The target was GpsB, a cell division regulator from Bacillota; the sequence used may represent just one domain. The binding site ran along its N-terminal helices and adjoining loops, where hydrophobic side chains lay among charged ones.

Target sequence: MKLQLTSKDILNKEFSKDVKGYSANEVDSFLDKVLHDYRMIDGVVKGLESQLIELKKQNQTLRLEISKKDAELSGNHNQFLANPDIVHLDNLDLLKKISKYEKKLYQMGVDPSKIK

Starting binder, a 72-residue minibinder with two helices joined by a loop: SSDEIEEIERQLEEFREMLAEIVMAAFKQFKRIFRELPSDDDDDDEDEEMIPRLRRIIQMFEEDIEENMEEM

Structure prediction before any mutation:
Amino acid sequence: MKLQLTSKDILNKEFSKDVKGYSANEVDSFLDKVLHDYRMIDGVVKGLESQLIELKKQNQTLRLEISKKDAELSGNHNQFLANPDIVHLDNLDLLKKISKYEKKLYQMGVDPSKIK
Amino acid sequence: SSDEIEEIERQLEEFREMLAEIVMAAFKQFKRIFRELPSDDDDDDEDEEMIPRLRRIIQMFEEDIEENMEEM
Repeated sequence: MKLQLTSKDILNKEFSKDVKGYSANEVDSFLDKVLHDYRMIDGVVKGLESQLIELKKQNQTLRLEISKKDAELSGNHNQFLANPDIVHLDNLDLLKKISKYEKKLYQMGVDPSKIK
Repeated sequence: SSDEIEEIERQLEEFREMLAEIVMAAFKQFKRIFRELPSDDDDDDEDEEMIPRLRRIIQMFEEDIEENMEEM
């Protein structure tokens, strides 16, 4: 896995400014690198998620076999918890959405190391 | 097999943290860029492509973050 940027590189990136603002070419080049690194890491995460799903299926199969033997011995039953809801968020202004997800990421224990 | 699950969960947490760090750093820069861009319209030959691209990337990050949080 070859990443082009670190989080420090992203936070510290400075763009050349014209009288009209940032150089579009520099911003686009920066976005290409951020996207590349994001997709590389996201690919690793998704691969690990697939492995985890497979291992959990195997574990669940083994647990069902154990429960079958326990039922043969004593007649037991278990409850399970199932409450996965997908909450659909309203379409909001992009800046509002960014702030919302920054708060969520911070609550997950992610700290942006350097913020100007 | 329980040890394998714990190892993968540890790696997954590590890579999710890396991903979240990159997304947070990127959002911070995107906010800075948005605040310094002309507000949408006037002189937008090359800005016309940059601003929509920024919006699509932000939406992509938002969807992936929401999906990962819901999947847990």

All structures and binding effects described here were predicted by computation, and none was measured. Each trial mutated the incumbent, the best design so far, and its mutations were carried forward only if they improved on it.

## Trial 1: Positions 5 and 30

In the binder's first helix, Ile5 was changed to Val and Phe30 to Tyr. Ile5 had touched target Leu55 and Asn59, and Phe30 target Leu31. Computed binding went down sharply, and no reliable bound arrangement emerged. A hydroxyl may have been costly to bury beside leucine, but this trial could not separate the two mutations.

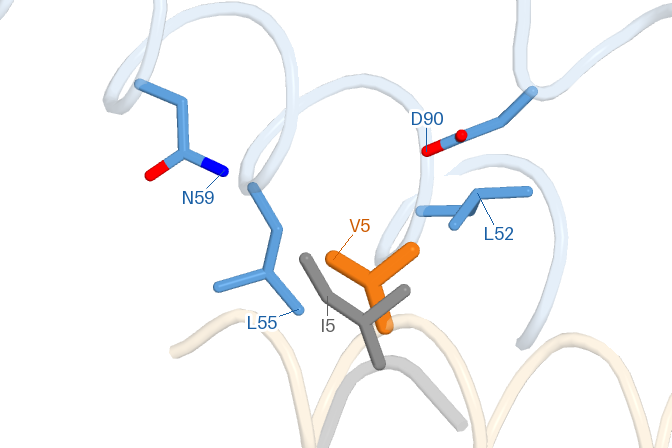
Ile5 to Val near target Leu52, Leu55 and Asn59, with the old side chain gray, the new one orange and target residues blue. Dashes in these pictures mark polar contacts in a single prediction; the text counts only contacts that most of the models share.

## Trial 2: Position 66

Glu66 to Ile altered a second-helix residue with no lasting target contact. Predicted affinity was about the same. Isoleucine found no partner either, so the added hydrophobic surface probably had nothing to contribute.

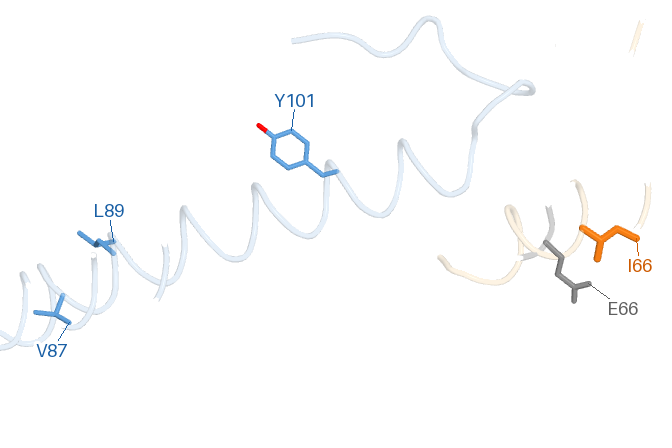
Glu66 to Ile, with target Val87, Leu89 and Tyr101.

## Trial 3: Position 5

Ile5 to Val, beside target Leu55 and Asn59, was now tried alone. Computed binding held steady. The shorter valine still reached target Leu52 and Leu55. This tolerance implicated Phe30 to Tyr in the first trial's loss.

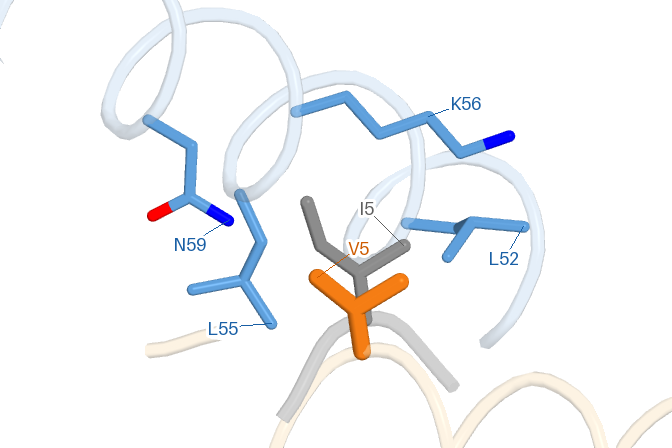
Ile5 to Val, with target Leu52, Leu55, Lys56 and Asn59.

## Trial 4: Positions 9, 16, 33 and 62

The mutations were Glu9 to Asp, Arg16 to Met, Ile33 to Gly and Glu62 to Gln. On the target, Glu9 had touched Leu52, Arg16 had salt-bridged Glu49, and Ile33 had met Phe15 and Tyr22; Glu62 had no regular partner. Predicted affinity was much lower, and the binder could not be placed with confidence. Methionine cannot form a salt bridge, while glycine removes packing and destabilizes helices, so either could have contributed.

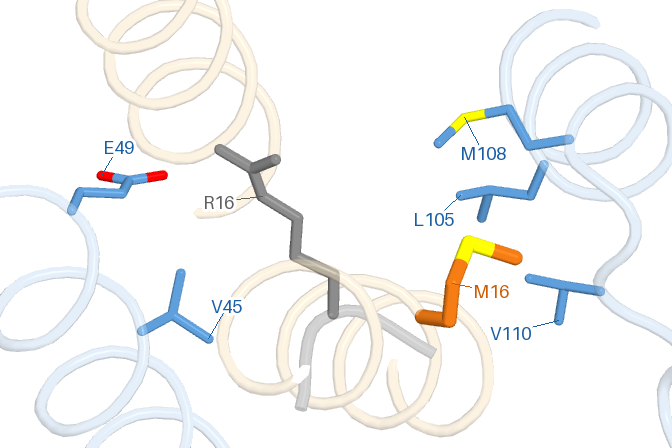
Arg16 to Met, overlaid on the incumbent's pose, with target Val45 and Glu49.

## Trial 5: Position 4

Glu4, which only grazed target Leu55, was changed to Pro. Computed binding went up, making this variant the incumbent. Proline made no steady contact that could explain the gain. It often suits the first turn of a helix and may have helped there.

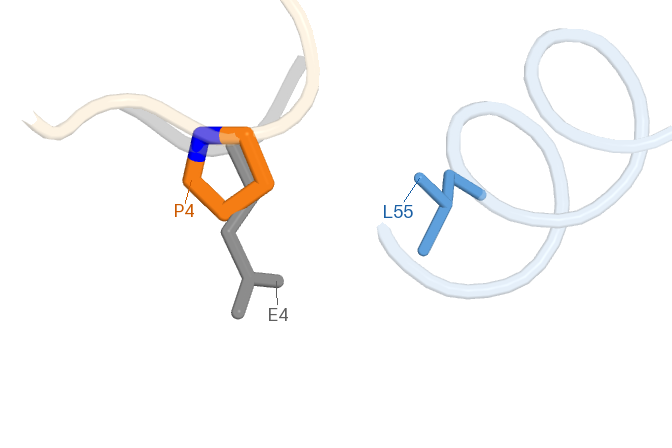
Glu4 to Pro, with target Leu55.

## Trial 6: Positions 25 and 58

Ala25 to Asn was paired with Ile58 to Trp. Ala25 had nestled against target Ser7, Ile10 and Leu11, while Ile58 had no stable contact. Predicted affinity was far lower. Asn25 hydrogen-bonded to target Ser7, Trp58 stayed unengaged, and the binder shifted. A polar amide may have suited this largely hydrophobic patch poorly, or the bulky tryptophan may have disturbed the binder's own packing.

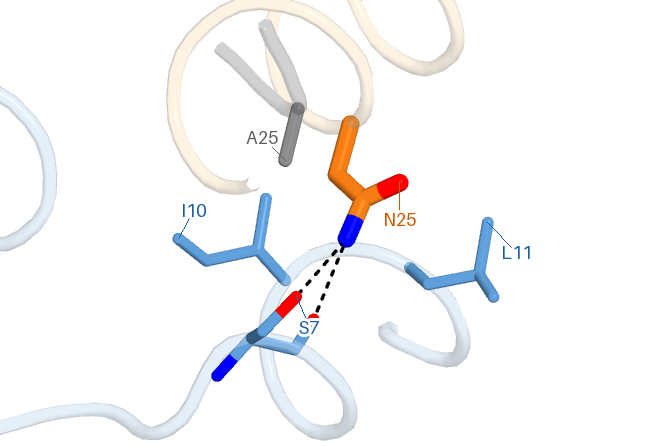
Ala25 to Asn, with target Ser7, Ile10 and Leu11.

## Trial 7: Positions 5, 12, 29 and 31

Ile5 to Val returned with Leu12 to Val, Gln29 to Tyr and Lys31 to Asn. Leu12 had rested on target Val45, Leu48 and Glu49, and Gln29 had hydrogen-bonded to the target backbone at Ile10, Leu11 and Lys13. Lys31 had no partner. Computed binding went down steeply. In a shifted pose, Val12 missed target Val45, and Tyr29 kept only the Lys13 bond of the three. Both losses plausibly mattered.

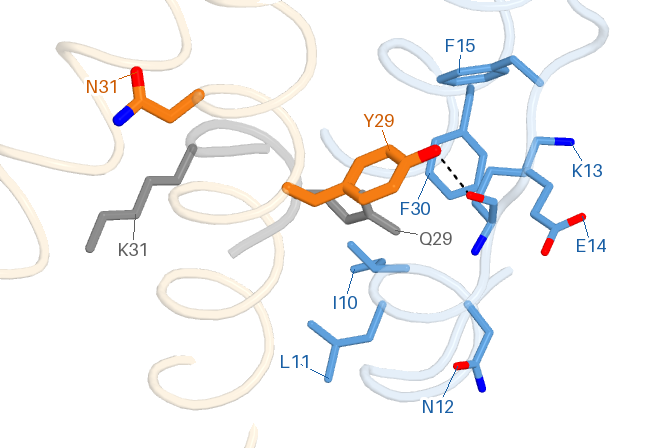
Gln29 to Tyr and Lys31 to Asn, with target Ile10, Leu11, Lys13, Phe15 and Phe30.

## Trial 8: Positions 9, 12, 19 and 29

This trial combined Glu9 to Arg, Leu12 to Gln, Leu19 to Tyr and Gln29 to Arg. Glu9 had salt-bridged target Lys56, the leucines had covered the target helix from Tyr38 to Glu49, and Gln29 had held its backbone bonds. Much lower predicted affinity followed, with no dependable pose. Repulsion from Lys56 and added polarity on a hydrophobic face were among the possible causes.

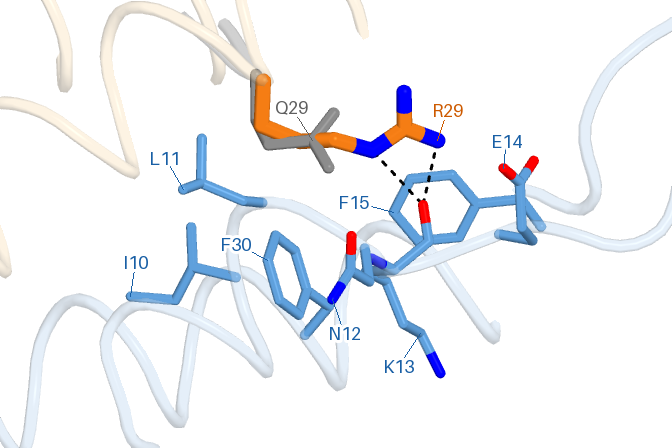
Gln29 to Arg, with target Ile10, Leu11, Lys13 and Phe30.

## Trial 9: Position 24

Met24 to Ala trimmed a side chain touching target Leu105 and Pro112. Computed binding was essentially unchanged. Both contacts vanished and the binder moved, suggesting that this packing outside the main site added little.

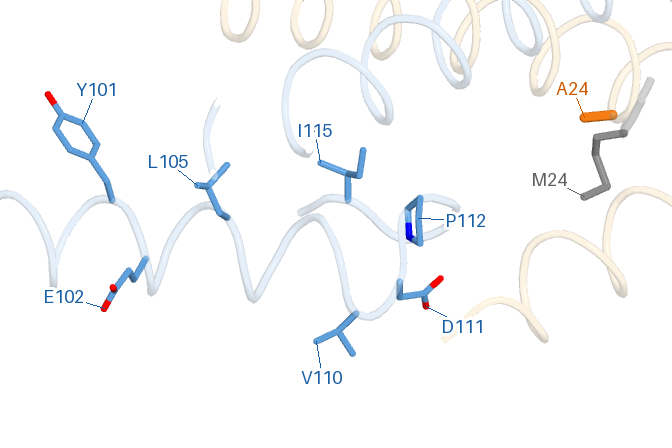
Met24 to Ala, with target Leu105 and Pro112.

## Trial 10: Positions 8 and 31

Ile8 to Thr came with Lys31 to Glu. Only Ile8 had engaged the target, at Leu48 and Leu52. Predicted affinity stayed level. Thr8 retained just Leu52, but as the pose adjusted, binder Gln11 reached target Leu48, perhaps compensating.

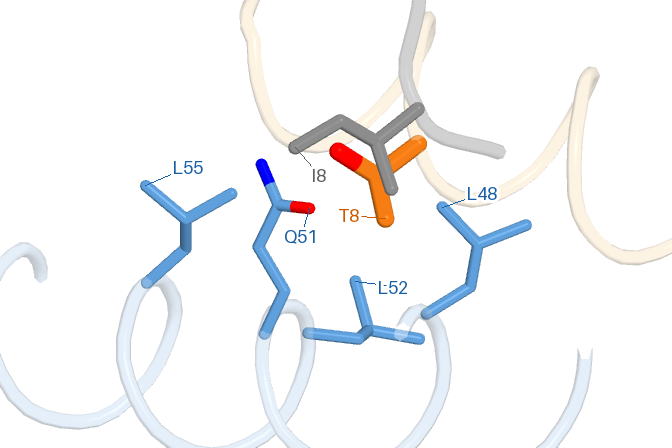
Ile8 to Thr, with target Leu48, Gln51, Leu52 and Leu55.

## Trial 11: Positions 16, 21, 29 and 61

The mutations were Arg16 to Tyr, Glu21 to Gly, Gln29 to Val and Phe61 to Tyr. On the target, Arg16 had paired with Glu49, Glu21 had brushed Ser7, Gln29 had bonded to the backbone, and Phe61 had met Tyr38. Computed binding went down greatly, leaving the pose uncertain. Removing the salt-bridging charge and the hydrogen-bonding amide may have hurt, as may a mid-helix glycine.

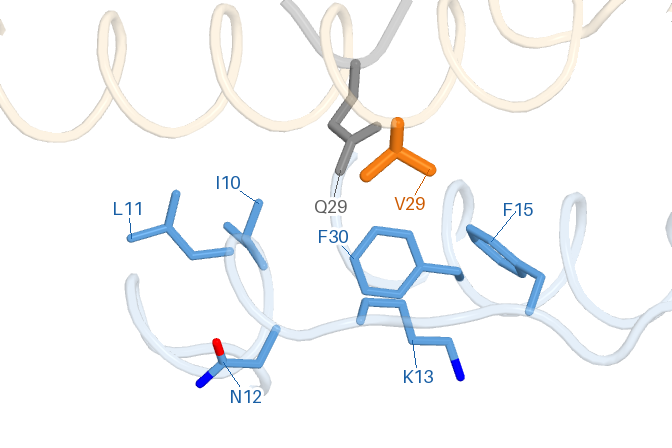
Gln29 to Val, with target Ile10, Leu11, Lys13 and Phe30.

## Trial 12: Positions 28, 31, 37 and 66

Lys28 to Glu accompanied Lys31 to His, Leu37 to Val and Glu66 to Phe. Only Lys28 had regular partners, target Leu11 and Lys114. Predicted affinity hardly changed. Despite a shift in pose, Glu28 still touched Leu11 and the other three remained unengaged, which probably explained the tolerance.

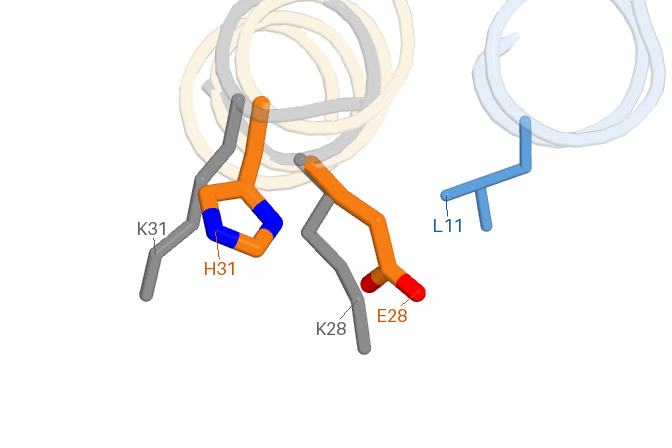
Lys28 to Glu and Lys31 to His, with target Leu11 and the incumbent overlaid on the new pose.

## Trial 13: Positions 33 and 61

Ile33 to Val and Phe61 to Asn altered residues lying against target Phe15 and Tyr38, respectively. Predicted affinity was far lower, and no convincing complex formed in the model. Both mutations removed hydrophobic surface beside an aromatic ring, so either might have loosened the fit.

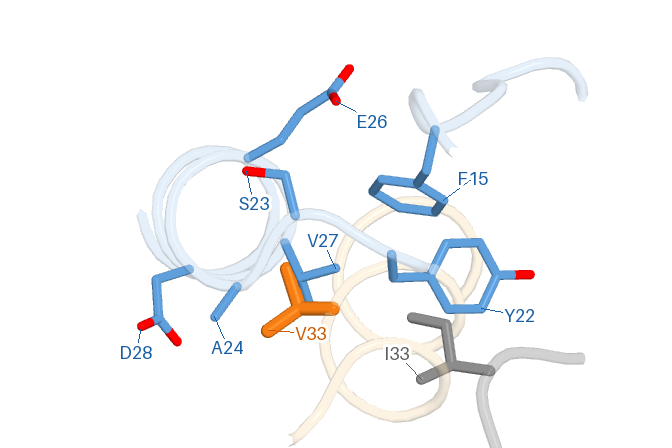
Ile33 to Val, overlaid on the incumbent's pose, with target Phe15, Tyr22 and Val27.

## Trial 14: Positions 26, 54, 64 and 69

This variant carried Ala26 to Ile, Leu54 to Phe, Asp64 to Glu and Met69 to Ile. On the target, Ala26 had skimmed Ile10 and Val34, Leu54 had touched Leu31, and Asp64 had hydrogen-bonded to Tyr38 near the like-charged Asp42. Met69 had no steady partner.

Computed binding went down. Ile26 packed more fully, Phe54 moved to target Val27, and Glu64 traded the hydrogen bond for a salt bridge with target Arg39. The larger side chains may have displaced the binder, which lost packing elsewhere.

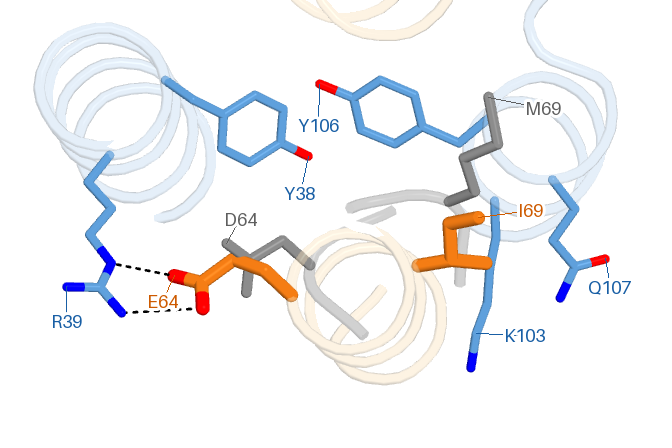
Asp64 to Glu and Met69 to Ile, with target Tyr38, Arg39 and Tyr106 and the incumbent overlaid on the new pose.

## Trial 15: Positions 36 and 57

Glu36 to Asn was paired with Ile57 to Met. Glu36 had salt-bridged target Lys17 and hydrogen-bonded to target Tyr22, while Ile57 had touched only target Leu31. Predicted affinity was higher, and both mutations entered the incumbent.

In the adjusted pose, Asn36 hydrogen-bonded to both partners and added a backbone-to-backbone bond with Tyr22. Met57 spanned target Leu31, Val34 and Leu35. A closer fit to the target loop, methionine's flexible reach, or both may have helped.

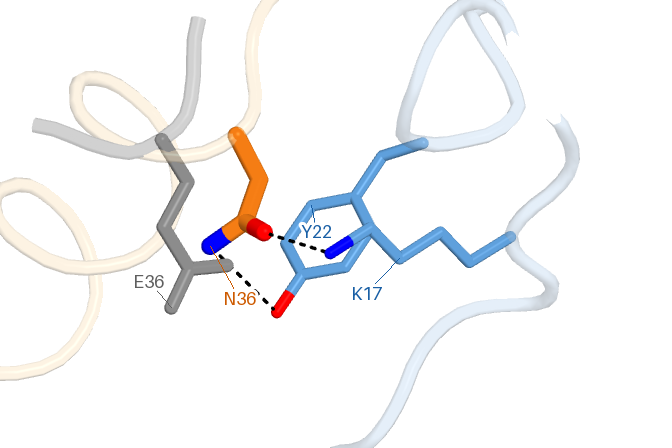
Glu36 to Asn, with target Lys17 and Tyr22.

## Trial 16: Positions 26 and 50

Ala26 to Ser came with Met50 to Arg. Ala26 had lightly touched target Ile10 and Val34, and Met50 had lain across target Ala24, Val27 and Asp28. Computed binding remained much the same. These contacts persisted, and Arg50 added a salt bridge to Asp28, whose benefit was perhaps offset by the cost of stripping water from the charges.

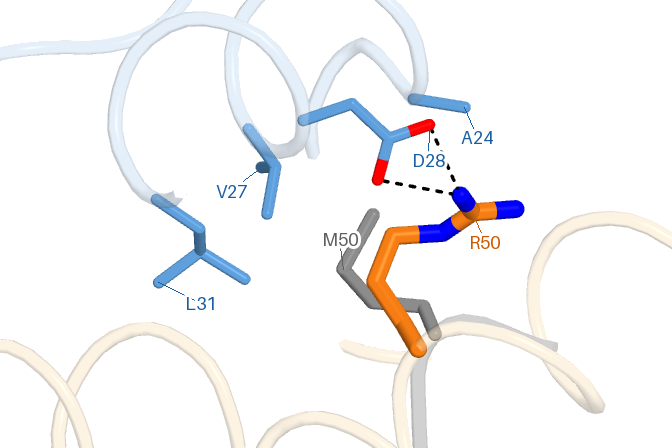
Met50 to Arg, with target Ala24, Val27 and Asp28.

## Trial 17: Positions 12, 32, 33 and 36

The mutations were Leu12 to Phe, Arg32 to Glu, Ile33 to Phe and Asn36 to Leu. Leu12 had sat by target Val45 and Leu48, and Ile33 among target Phe15, Tyr22, Val27 and Phe30. Arg32 had bonded to the backbone of target Leu11, and Asn36 to the target loop. Computed binding went far down, without a trustworthy pose. The rings may have crowded snug sites, and the other replacements could not donate the same side-chain hydrogen bonds.

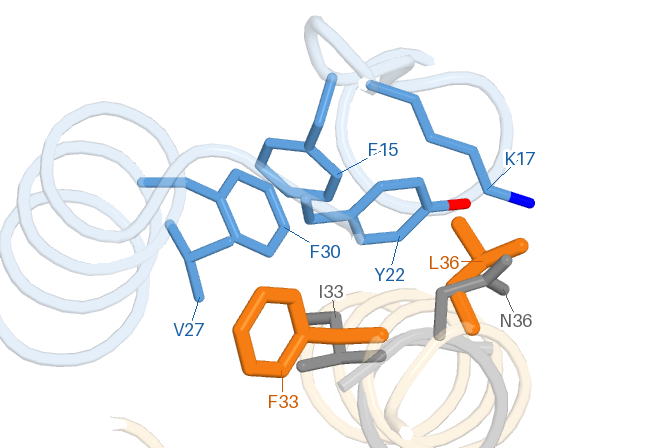
Ile33 to Phe and Asn36 to Leu, overlaid on the incumbent's pose, with target Phe15, Lys17 and Tyr22.

## Trial 18: Positions 33, 53, 61 and 64

Ile33 to Phe, in the same aromatic cluster, was joined by Arg53 to His, Phe61 to Leu and Asp64 to Asn. Arg53 had salt-bridged target Asp28 and Asp32, while Phe61 and Asp64 had contacted target Tyr38. Predicted affinity was much lower, and the binder's placement was unresolved. Besides possible crowding at position 33, the short, mostly neutral histidine probably could not sustain arginine's bridges.

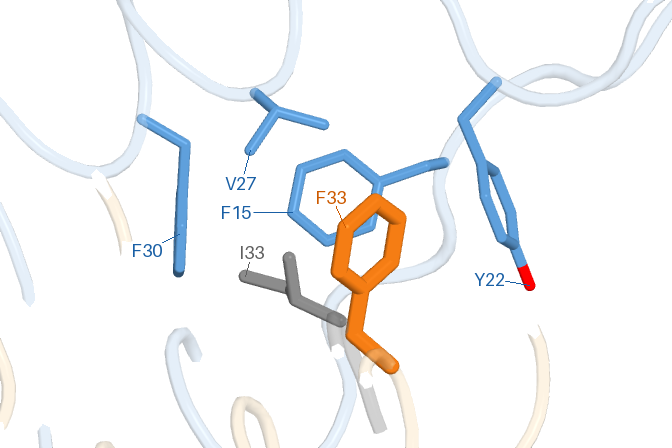
Ile33 to Phe, with target Phe15, Tyr22, Val27 and Phe30.

## Trial 19: Positions 22, 25, 26 and 40

This trial combined Ile22 to Phe, Ala25 to Leu, Ala26 to Ser and Asp40 to Lys. On the target, Ile22 had touched only Ile10, Ala25 had met Ser7, Ile10 and Leu11, and Ala26 had grazed Ile10 and Val34. Asp40, in the binder's loop, had no partner. Computed binding went up, and all four mutations were kept.

Phe22 reached target Ile10, Val34, Asp37, Tyr38 and Ile41, while Leu25 presented more hydrophobic surface to alanine's former partners. Ser26 and Lys40 added no contacts. Fuller packing was the likeliest explanation, although no mutation was isolated.

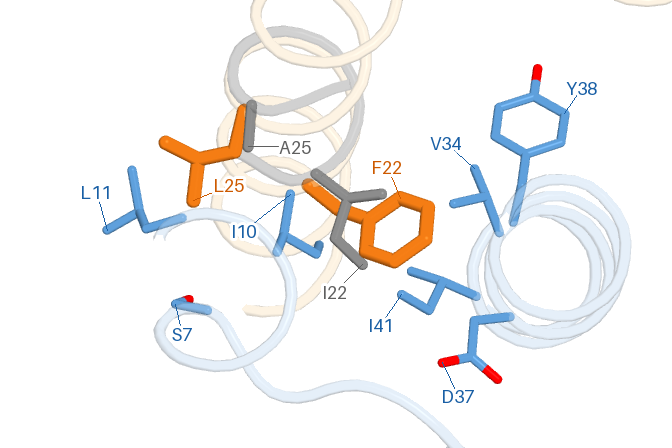
Ile22 to Phe and Ala25 to Leu, with target Ile10, Leu11, Val34, Tyr38 and Ile41.

## The final design

The last incumbent was the best overall, with far higher predicted affinity than the start. It carried Glu4 to Pro, Ile22 to Phe, Ala25 to Leu, Ala26 to Ser, Glu36 to Asn, Asp40 to Lys and Ile57 to Met.

Final sequence: SSDPIEEIERQLEEFREMLAEFVMLSFKQFKRIFRNLPSKDDDDDEDEEMIPRLRRMIQMFEEDIEENMEEM

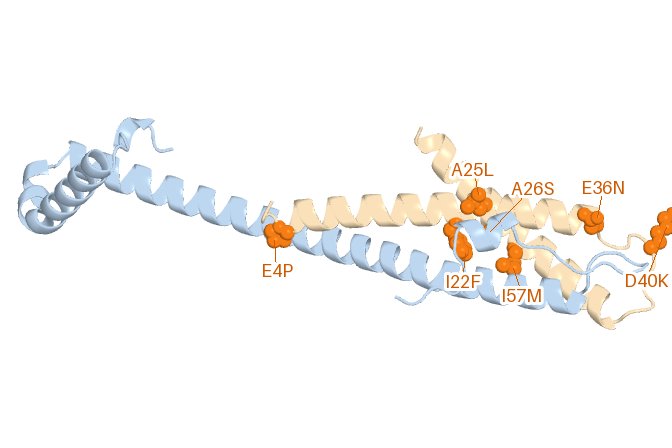
The final complex, with the target pale blue, the binder pale orange and side chains that differ from the start as orange spheres.

The predictions favored a long hydrophobic face on the binder, with aliphatic side chains at 12, 19, 25 and 33, phenylalanines at 22, 30 and 61, and a flexible methionine at 57. Around it, they favored amides at 29 and 36 to hydrogen-bond with the target's backbone and loop, and arginines at 16 and 53 opposite its acidic residues. Proline suited position 4, while positions 5, 8, 24, 28, 31, 50 and 66 tolerated some change without benefit.

The predictions argued against tyrosine at binder position 30 and against replacing binder Leu12, Gln29, Ile33 or Phe61. Every variant altering one of those four fared far worse, though always alongside other mutations. A new salt bridge or hydrogen bond did not guarantee a gain; the favored interface changes extended hydrophobic packing while keeping polar side chains at the polar anchor points.